# A nanobody against an RsmG family methyltransferase

The target was an RsmG family class I SAM-dependent methyltransferase from Neosynechococcus sphagnicola, possibly a single domain of it.

Target sequence: MARLQHLQTTLQLKNLRPLVGRSEQVGQLPPHRGAYDLALVRAVGTASVCVEYALPLLRERGVAILYRGQWTGEDTTALAPVVEQLGGRITAIEAIVTPISQSIRHYVSLEKQRSTPADFPRAVGIPAKYPL

Starting nanobody (VHH): QVQLQESGGGLVQAGGSLRLSCKASGISPGPYVMTWYRQAPGKERELVALIEFGGLYATVDSVKGRFTISRDNVQNTVYLEMNNLKPEDTAVYYCNALDIFDDDDYWGQGTQVTVSS

Predicted starting complex, target first:
């Protein structure tokens, strides 16, 4: 009935396929690496971990949207080098008040601009334990 | 309270077209990912298409080129344009709004689409 997200969400613009697996493993697999136009990532761990999960999946000019809670200029400053290292650029940060919870939430939009280095995503568990 | 109302279903011959609408009330436009699902008799509910707040969208392969999802944030309405319908498209179509921040979703009541051969 209801779709439950356990750890993360990955979406495809042209092909919508449910996948079971860890983002670190999927991001290294040829059918998936660099294959997607859009990744929607619910907050799991730090923002740098979310970027390491999302950018390897995107093709050039693909978009990732991180759905985050509180977000400050310091968070942007900290994230920007990680996004650049992984082949992307932060393109937008938008705040919205959610109607039900009345919380301020943030969309952080990234664009893939070049290939993510082959070492990323790192092995299962490493991104969460040692965020970039 | 979030409420979703689907409309536009009906009986159509193969090759025909329908436009489904899903009007959302009780919520503002926001972080919701809007999705169409369908459920044929005796089958599990399956995802058909989705559209995110900024208008980026995707469809499953089986309807690619035939179905188009769109949203009108002024009207709080999501549409599914269904063209070149086939008997295998026969199902109850459900609209879903996913609050991606809270991992909660809301469902419409469904609208029946029947495609006769």
């Amino acid at each position: 009935m209801a779709r439950l997200q356990h750890l993360q969400t990955t979406l495809q613009l042209k092909n919508l396929r449910p996948l079971v697996g860890r983002s670190e493993q999927v991001g290294q697999l040829p059918p998936h690496r660099g294959a997607y136009d859009l990744a929607l990532v619910r907050a799991v761990g730090t923002a740098s971990v979310c970027v390491e999960y999302a950018l390897p999946l995107l093709r050039e000019r693909g978009v990732a949207i991180l759905y985050r809670g509180q977000w400050t200029g310091e968070d942007t400053t900290a994230l920007a080098p990680v996004v650049e290292q992984l082949g992307g650029r932060i393109t937008a940060i938008e705040a919205i008040v959610t109607p039900i919870s009345q919380s301020i939430r943030h969309y952080v939009s990234l664009e893939k601009q070049r290939s993510t280095p082959a070492d990323f995503p790192r092995a299962v568990g490493i991104p969460a334990k040692y965020p970039l | 309270q979030v409420q979703l109302q689907e409309s536009g279903g009906g009986l159509v011959q193969a090759g025909g077209s329908l436009r489904l609408s899903c009007k959302a009330s009780g919520i503002s436009p926001g972080p919701y990912v809007m999705t169409w699902y369908r459920q044929a008799p005796g089958k599990e509910r399956e995802l058909v298409a989705l559209i995110e707040f900024g208008g980026l969208y995707a469809t499953v392969d089986s309807v690619k080129g035939r179905f188009t999802i769109s949203r009108d944030n002024v009207q709080n309405t999501v549409y599914l344009e269904m063209n070149n319908l086939k008997p295998e498209d026969t199902a109850v179509y459900y609209c879903n709004a996913l609050d991606i921040f809270d991992d909660d979703d809301y469902w419409g009541q469904g609208t029946q689409v029947t495609v006769s051969s």

The site spanned target strands bearing Leu40, Arg42, Val63, Ile65, Tyr67, Ile96 and Tyr107, with loops around Leu16 and Pro99. Numbering runs sequentially along each chain, not by an antibody scheme. Every structure and binding outcome here was computed, not measured. Each round started from the best design so far, called the parent sequence.

## The CDR loops and the strand surface

Round 1 made Y32E in CDR1, where the tyrosine grazed target Pro99 and Ile100. Computationally, the variant bound less favorably than the parent sequence. It could not be placed reliably, perhaps because a charge suited these nonpolar neighbors poorly.

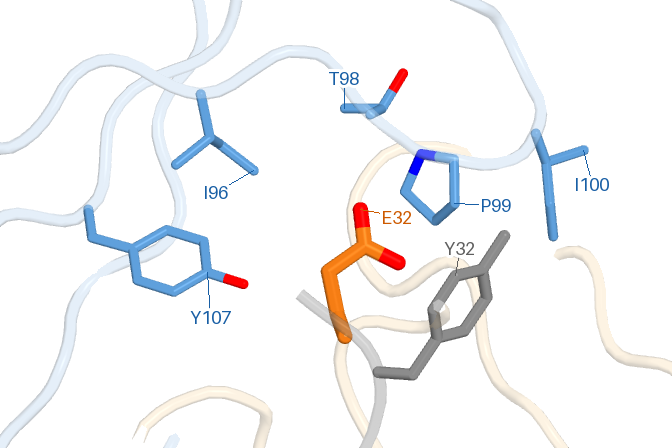
Y32E near target Pro99 and Ile100, with the old side chain gray, the new one orange and target residues blue. In every panel, a dashed line is a polar contact in that particular model; the description keeps to bonds found in a majority of the models.

Round 2 made I100L in CDR3, where the isoleucine lay against target Arg42 and Tyr67. All told, the variant was predicted to bind far more strongly, and it became the parent sequence. Leucine kept those partners and added target Leu40, while binder Phe101 reached target His106. Branching farther from the backbone probably improved the fit.

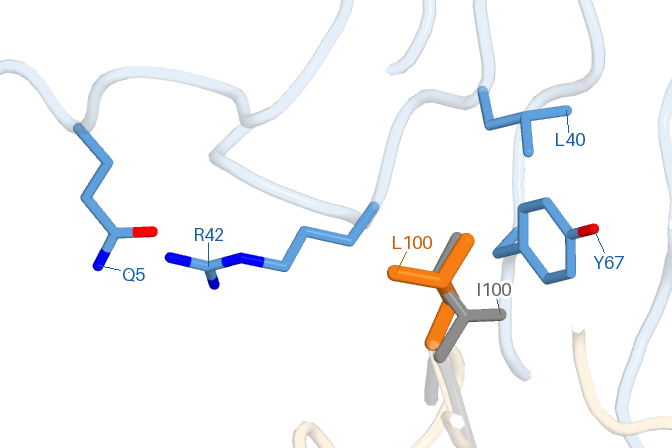
I100L with target Leu40, Arg42 and Tyr67.

Round 3 made F53L in CDR2, where the ring rested on target Ile96 and Tyr107. The computed verdict was essentially unchanged binding, so the parent sequence stayed. Leucine retained both contacts, suggesting that aromaticity was dispensable here.

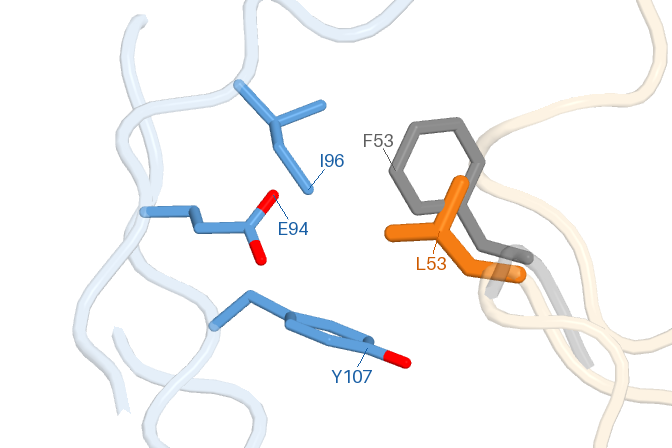
F53L with target Ile96 and Tyr107.

Round 4 made L98T at a CDR3 position without a steady target partner. Evaluated for its predicted effect on binding, it came out neutral and was set aside. Threonine found no partner either, which may explain the tolerance despite some contacts lost elsewhere.

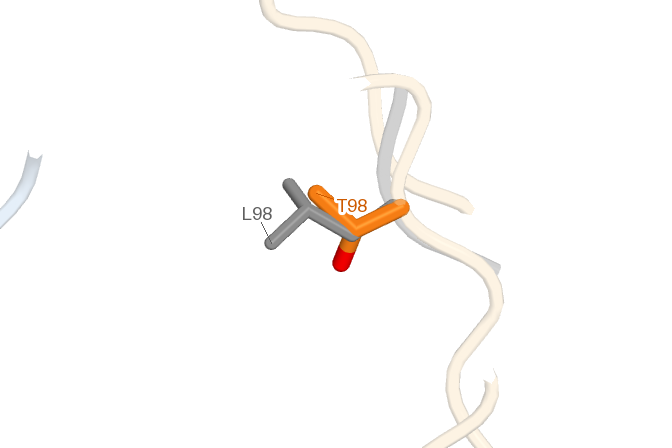
L98T, with no target residue close enough to draw.

Round 5 made V33T in CDR1, where the valine met target Leu40. Carrying it, the binder was predicted to bind worse than the parent sequence. Threonine only brushed target Leu40 and Tyr67, and the pose shifted. The two side chains are similarly shaped, so the likely cost was a hydroxyl facing a hydrophobic surface.

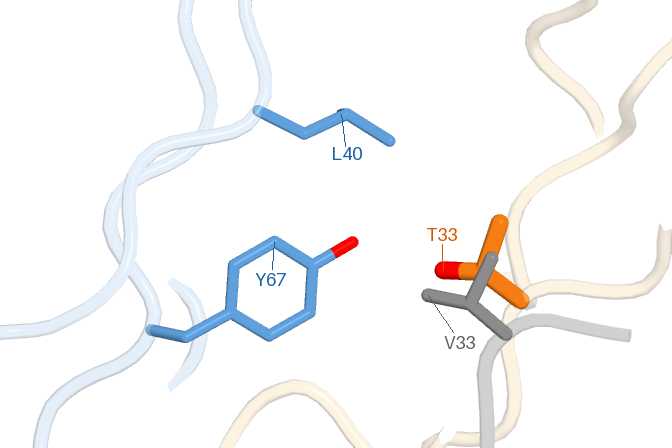
V33T with target Leu40 and Tyr67.

## The flanking target loops and neighboring strands

Round 6 made I27Y in CDR1, where the isoleucine touched target Pro99 and Ile100. The mutant was classified as affinity-neutral in prediction and was not kept. Tyrosine held only target Ile100, and the shifted pose gave up contacts with target Leu16, apparently at little net cost.

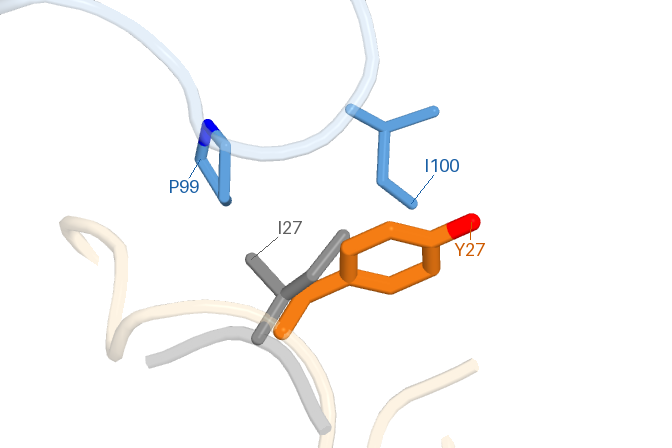
I27Y with target Pro99 and Ile100.

Round 7 combined E52N/L56Q/Y57F/D103V. In CDR2, Glu52 met target Ile65, Leu56 covered target Leu38 and Val63, and Tyr57 skimmed target Gln12 and Leu13. CDR3 Asp103 formed a salt bridge with target Arg42. Computationally, the variant compared unfavorably with the parent sequence. The pose moved, the new amides made only faint contact, Phe57 had no steady partner, and Val103 still touched Arg42 but could not pair with its charge. Any of these losses could have contributed.

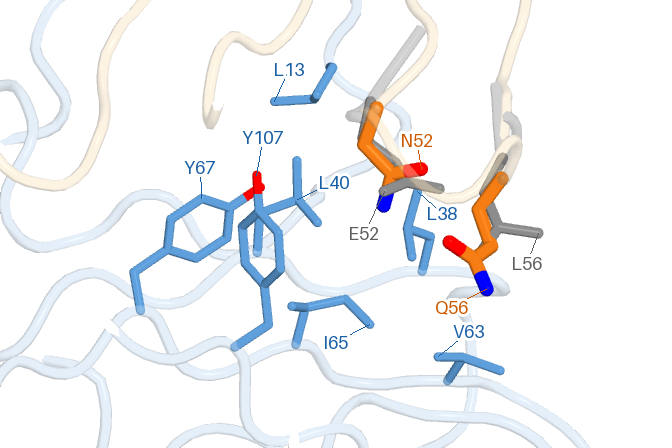
L56Q and E52N with target Leu38, Val63 and Ile65.

Round 8 combined I27W/Y57M/T59Q/Y106R. Binder Ile27 and Tyr106 both touched target Ile100, Tyr57 lay loosely by target Leu13, and CDR2 Thr59 hydrogen-bonded to the target backbone from Lys14 to Leu16. All told, the variant was expected to bind more weakly. Met57 settled against Leu13, but Trp27 and Arg106 lost steady contact, and Gln59 kept only the backbone bond to Leu16. The losses plausibly outweighed the gain.

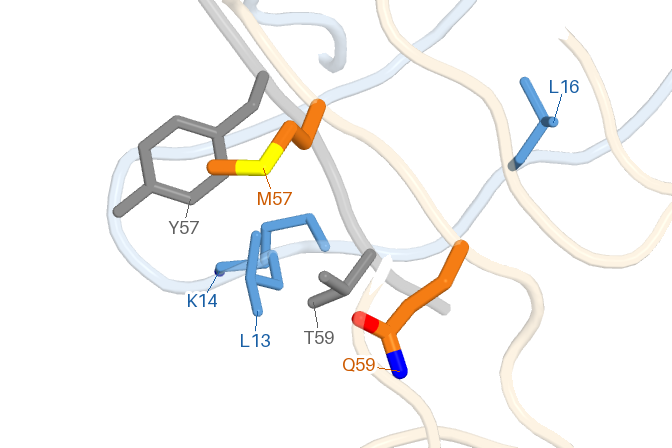
T59Q and Y57M with target Leu13, Lys14 and Leu16.

Round 9 combined P31Y/G54N/L98T/D104F. CDR1 Pro31 sat against target Ile96 and Pro99, with a backbone hydrogen bond to target Tyr107, while the other positions lacked steady partners. The computed verdict was improved binding, and this became the parent sequence. In a shifted pose, Tyr31 spanned target Ile96, Thr98 and Pro99, Phe104 reached target Ile100, and Asn54 grazed target Glu94. Binder Thr98 remained unengaged. The added rings probably buried more surface, though this round could not apportion credit.

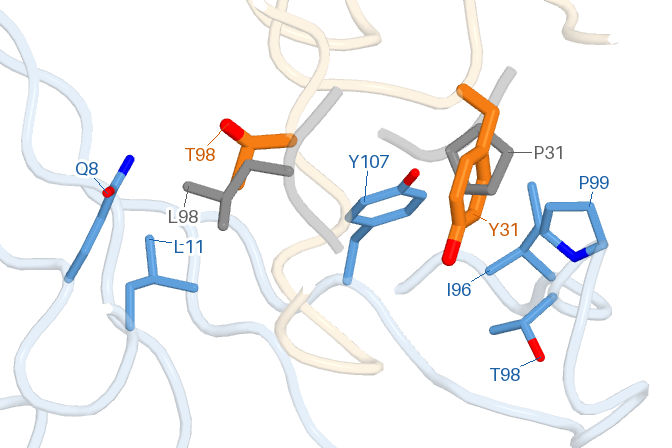
P31Y and L98T with target Ile96, Thr98, Pro99 and Tyr107.

Round 10 made Y31S, replacing the ring that spanned target Ile96, Thr98 and Pro99. Its predicted effect on binding was strongly unfavorable. Serine reached only Pro99, suggesting that this patch needed a larger side chain to cover it.

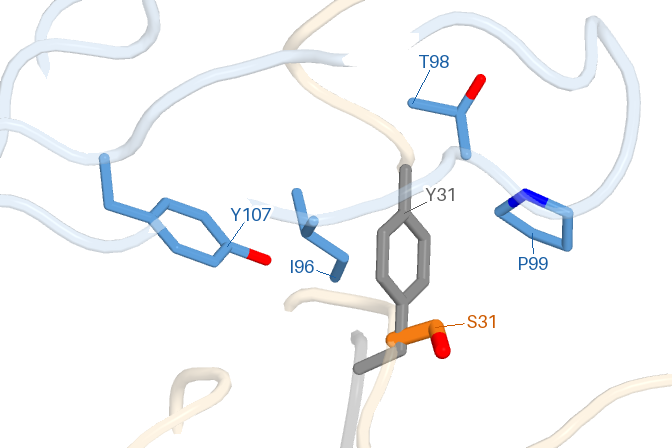
Y31S with target Ile96, Thr98 and Pro99.

## CDR2 and its target neighbors

Round 11 made T59V, where the threonine now merely brushed target Leu4. Carrying it, the binder was predicted to bind like the parent sequence, which was retained. Valine had no steady partner, and there had evidently been little to lose in this pose.

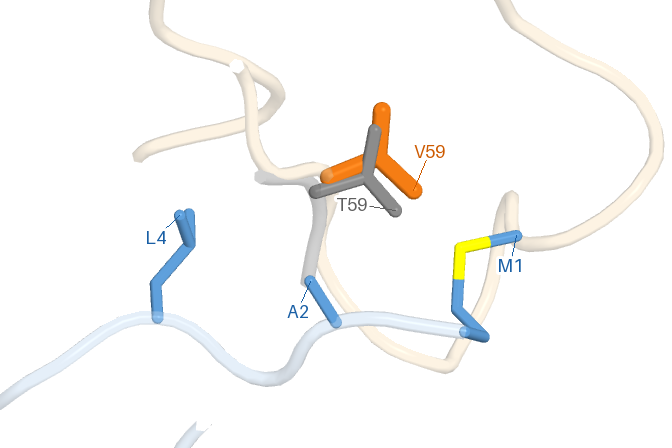
T59V near target Met1, Ala2 and Leu4.

Round 12 made F53I, where the ring now lay against target Ile65 and Tyr107. The prediction classified this mutant as affinity-reducing. Isoleucine kept only Tyr107, the pose shifted, and binder Tyr31 lost target Thr98. Since leucine had been tolerated, branching near the backbone may have been the problem, although the parent sequence had changed in between.

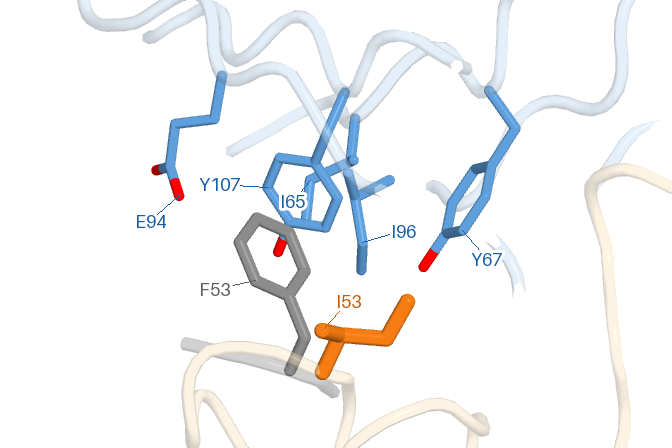
F53I with target Ile65 and Tyr107.

Round 13 made L56W, where the leucine touched target Val63. Computationally, the variant bound less well than the parent sequence. Tryptophan still met Val63, but the pose moved and binder Phe53 lost target Ile65. The bulky indole probably displaced the loop.

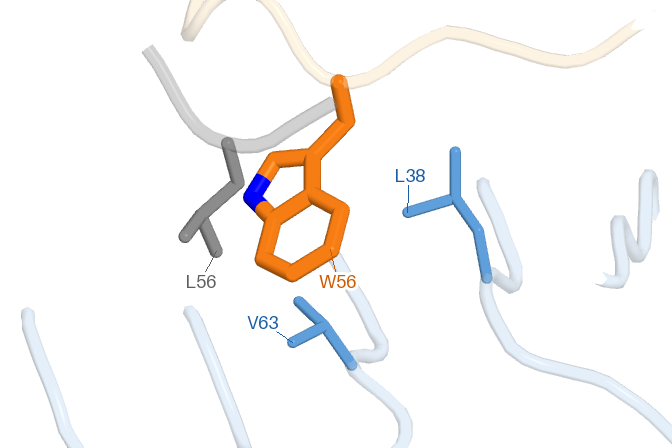
L56W with target Leu38 and Val63.

## The surface around target Leu40 and Tyr67

Round 14 combined Y31M/F53Y/T98H/L100E. Binder Tyr31 covered the target Pro99 patch, Phe53 met target Ile65 and Tyr107, and Thr98 was unengaged. Leu100 rested on target Leu40 and Tyr67, with a backbone hydrogen bond to target Arg42. All told, the variant was predicted to bind far more weakly. No dependable complex emerged. Burying a carboxylate at position 100 was one plausible cause, but it was not tested alone.

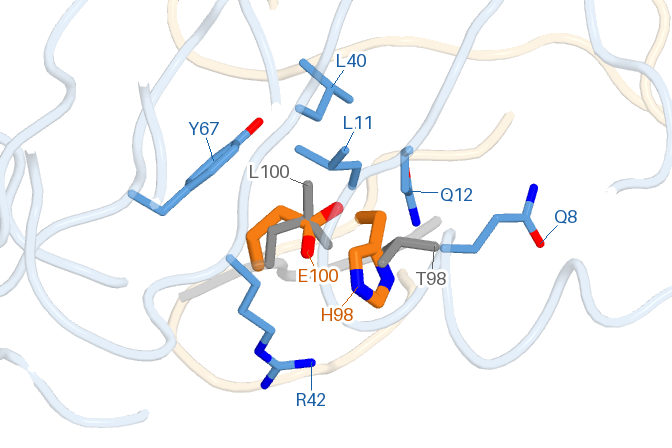
L100E and T98H with target Leu40, Arg42 and Tyr67.

Round 15 combined N54D/L100F/F101Y/D102N. Binder Asn54 grazed target Glu94, and Leu100 met target Leu40 and Tyr67. Phe101 nestled among target Tyr67, Ile96, Thr98, Arg105, His106 and Tyr107, while Asp102 bonded to target Ser101 and paired with Arg105. The computed verdict was sharply reduced binding. The pose was unresolved, leaving a buried hydroxyl, a lost salt bridge and repulsion from Glu94 as possibilities only.

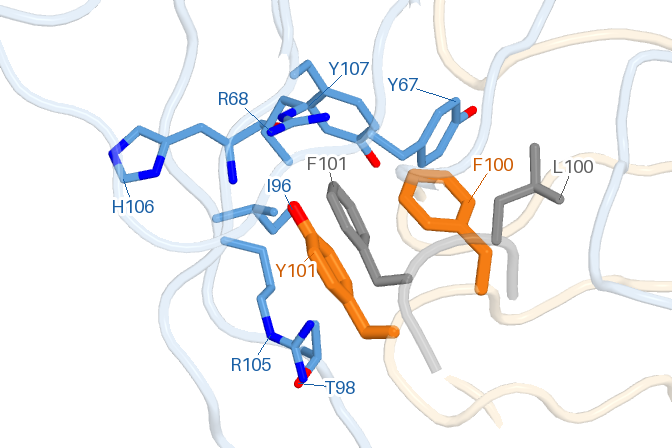
F101Y and L100F, laid onto the earlier design's pose, with target Tyr67, Arg105 and Tyr107.

Round 16 combined L56G/L100E/F101V/D102W, replacing the CDR2 contact with target Val63 and the CDR3 stretch facing target Leu40, Tyr67 and Arg105. The predicted effect on binding was strongly unfavorable. Again the binder could not be positioned with confidence. Stripping hydrophobic side chains and a salt bridge together probably left too little to anchor it.

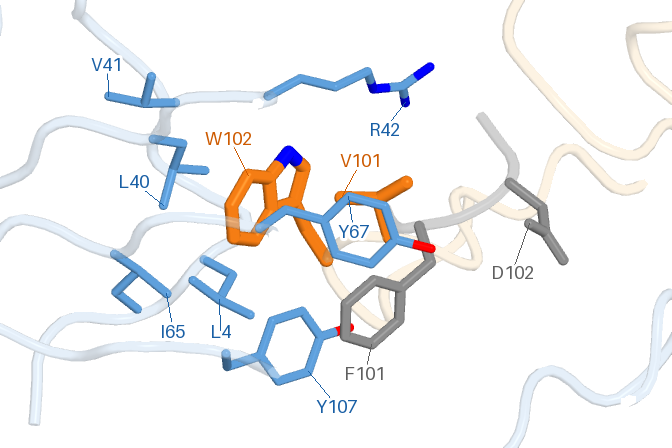
F101V and D102W with target Leu40, Arg42, Tyr67 and Tyr107.

Round 17 made E52T in CDR2, where the glutamate lay against target Leu40 and Ile65. Carrying it, the binder was predicted to bind better, and it became the parent sequence. Threonine kept both partners in a shifted pose. It likely avoided the cost of burying a charge while offering a methyl group, which the asparagine of round 7 lacked.

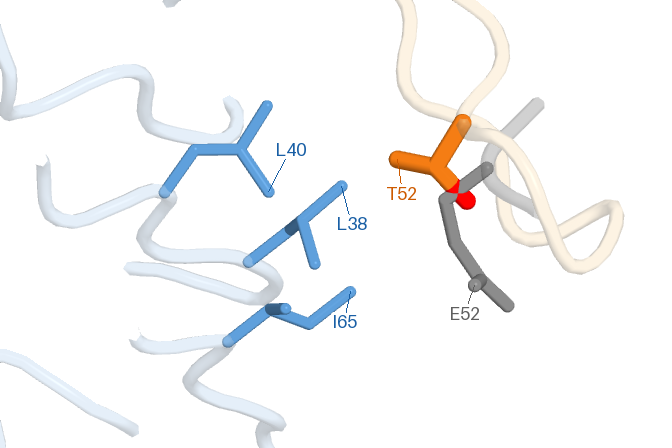
E52T with target Leu38, Leu40 and Ile65.

Round 18 made L100Y, where the leucine rested on target Leu40 and Tyr67. The mutant was classified as affinity-neutral in prediction and was not adopted. Tyrosine kept both contacts and added target Arg42, suggesting room for a ring but no net benefit.

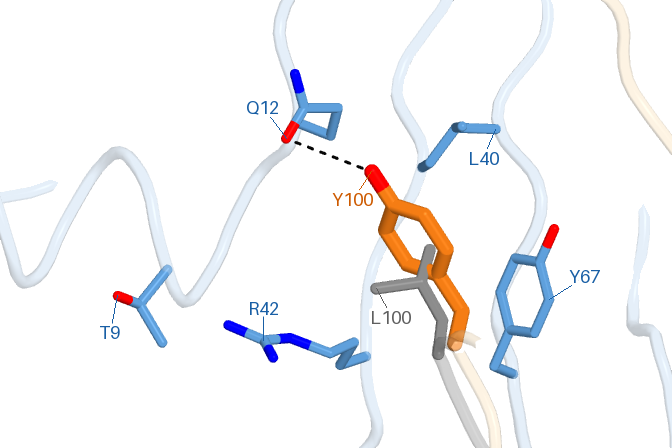
L100Y with target Leu40, Arg42 and Tyr67.

## The whole interface

The best design came from round 17 and carried P31Y/E52T/G54N/L98T/I100L/D104F. Its interface was confidently modelled, and its predicted binding was far better than that of the starting nanobody.

Final sequence: QVQLQESGGGLVQAGGSLRLSCKASGISPGYYVMTWYRQAPGKERELVALITFNGLYATVDSVKGRFTISRDNVQNTVYLEMNNLKPEDTAVYYCNATDLFDDFDYWGQGTQVTVSS

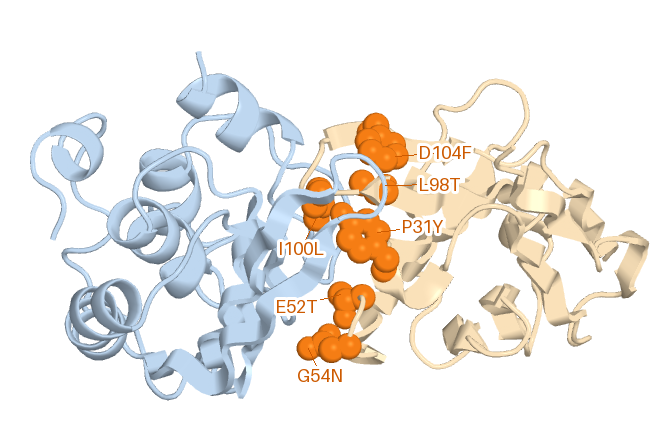
The final complex, with the target pale blue, the binder pale orange and side chains differing from the start as orange spheres.

The predictions favored hydrophobic coverage of the target's strands. Around target Leu40, Ile65 and Tyr67, they favored binder leucine or tyrosine at 100, valine at 33 and a compact, uncharged threonine at 52. Binder Tyr31 suited the target Ile96, Thr98 and Pro99 patch, Phe53 suited target Ile65 and Tyr107, and Leu56 suited target Val63.

The model also placed binder Phe101 in a broad pocket, Phe104 against target Ile100, and Asp102 and Asp103 opposite target Arg105 and Arg42, though these positions were only ever mutated in combinations. Binder positions 59 and 98 were tolerant of the single mutations tried.

The predictions argued against serine at 31, a charge at 32, a hydroxyl at 33, isoleucine at 53, tryptophan at 56, and replacing several central contacts at once.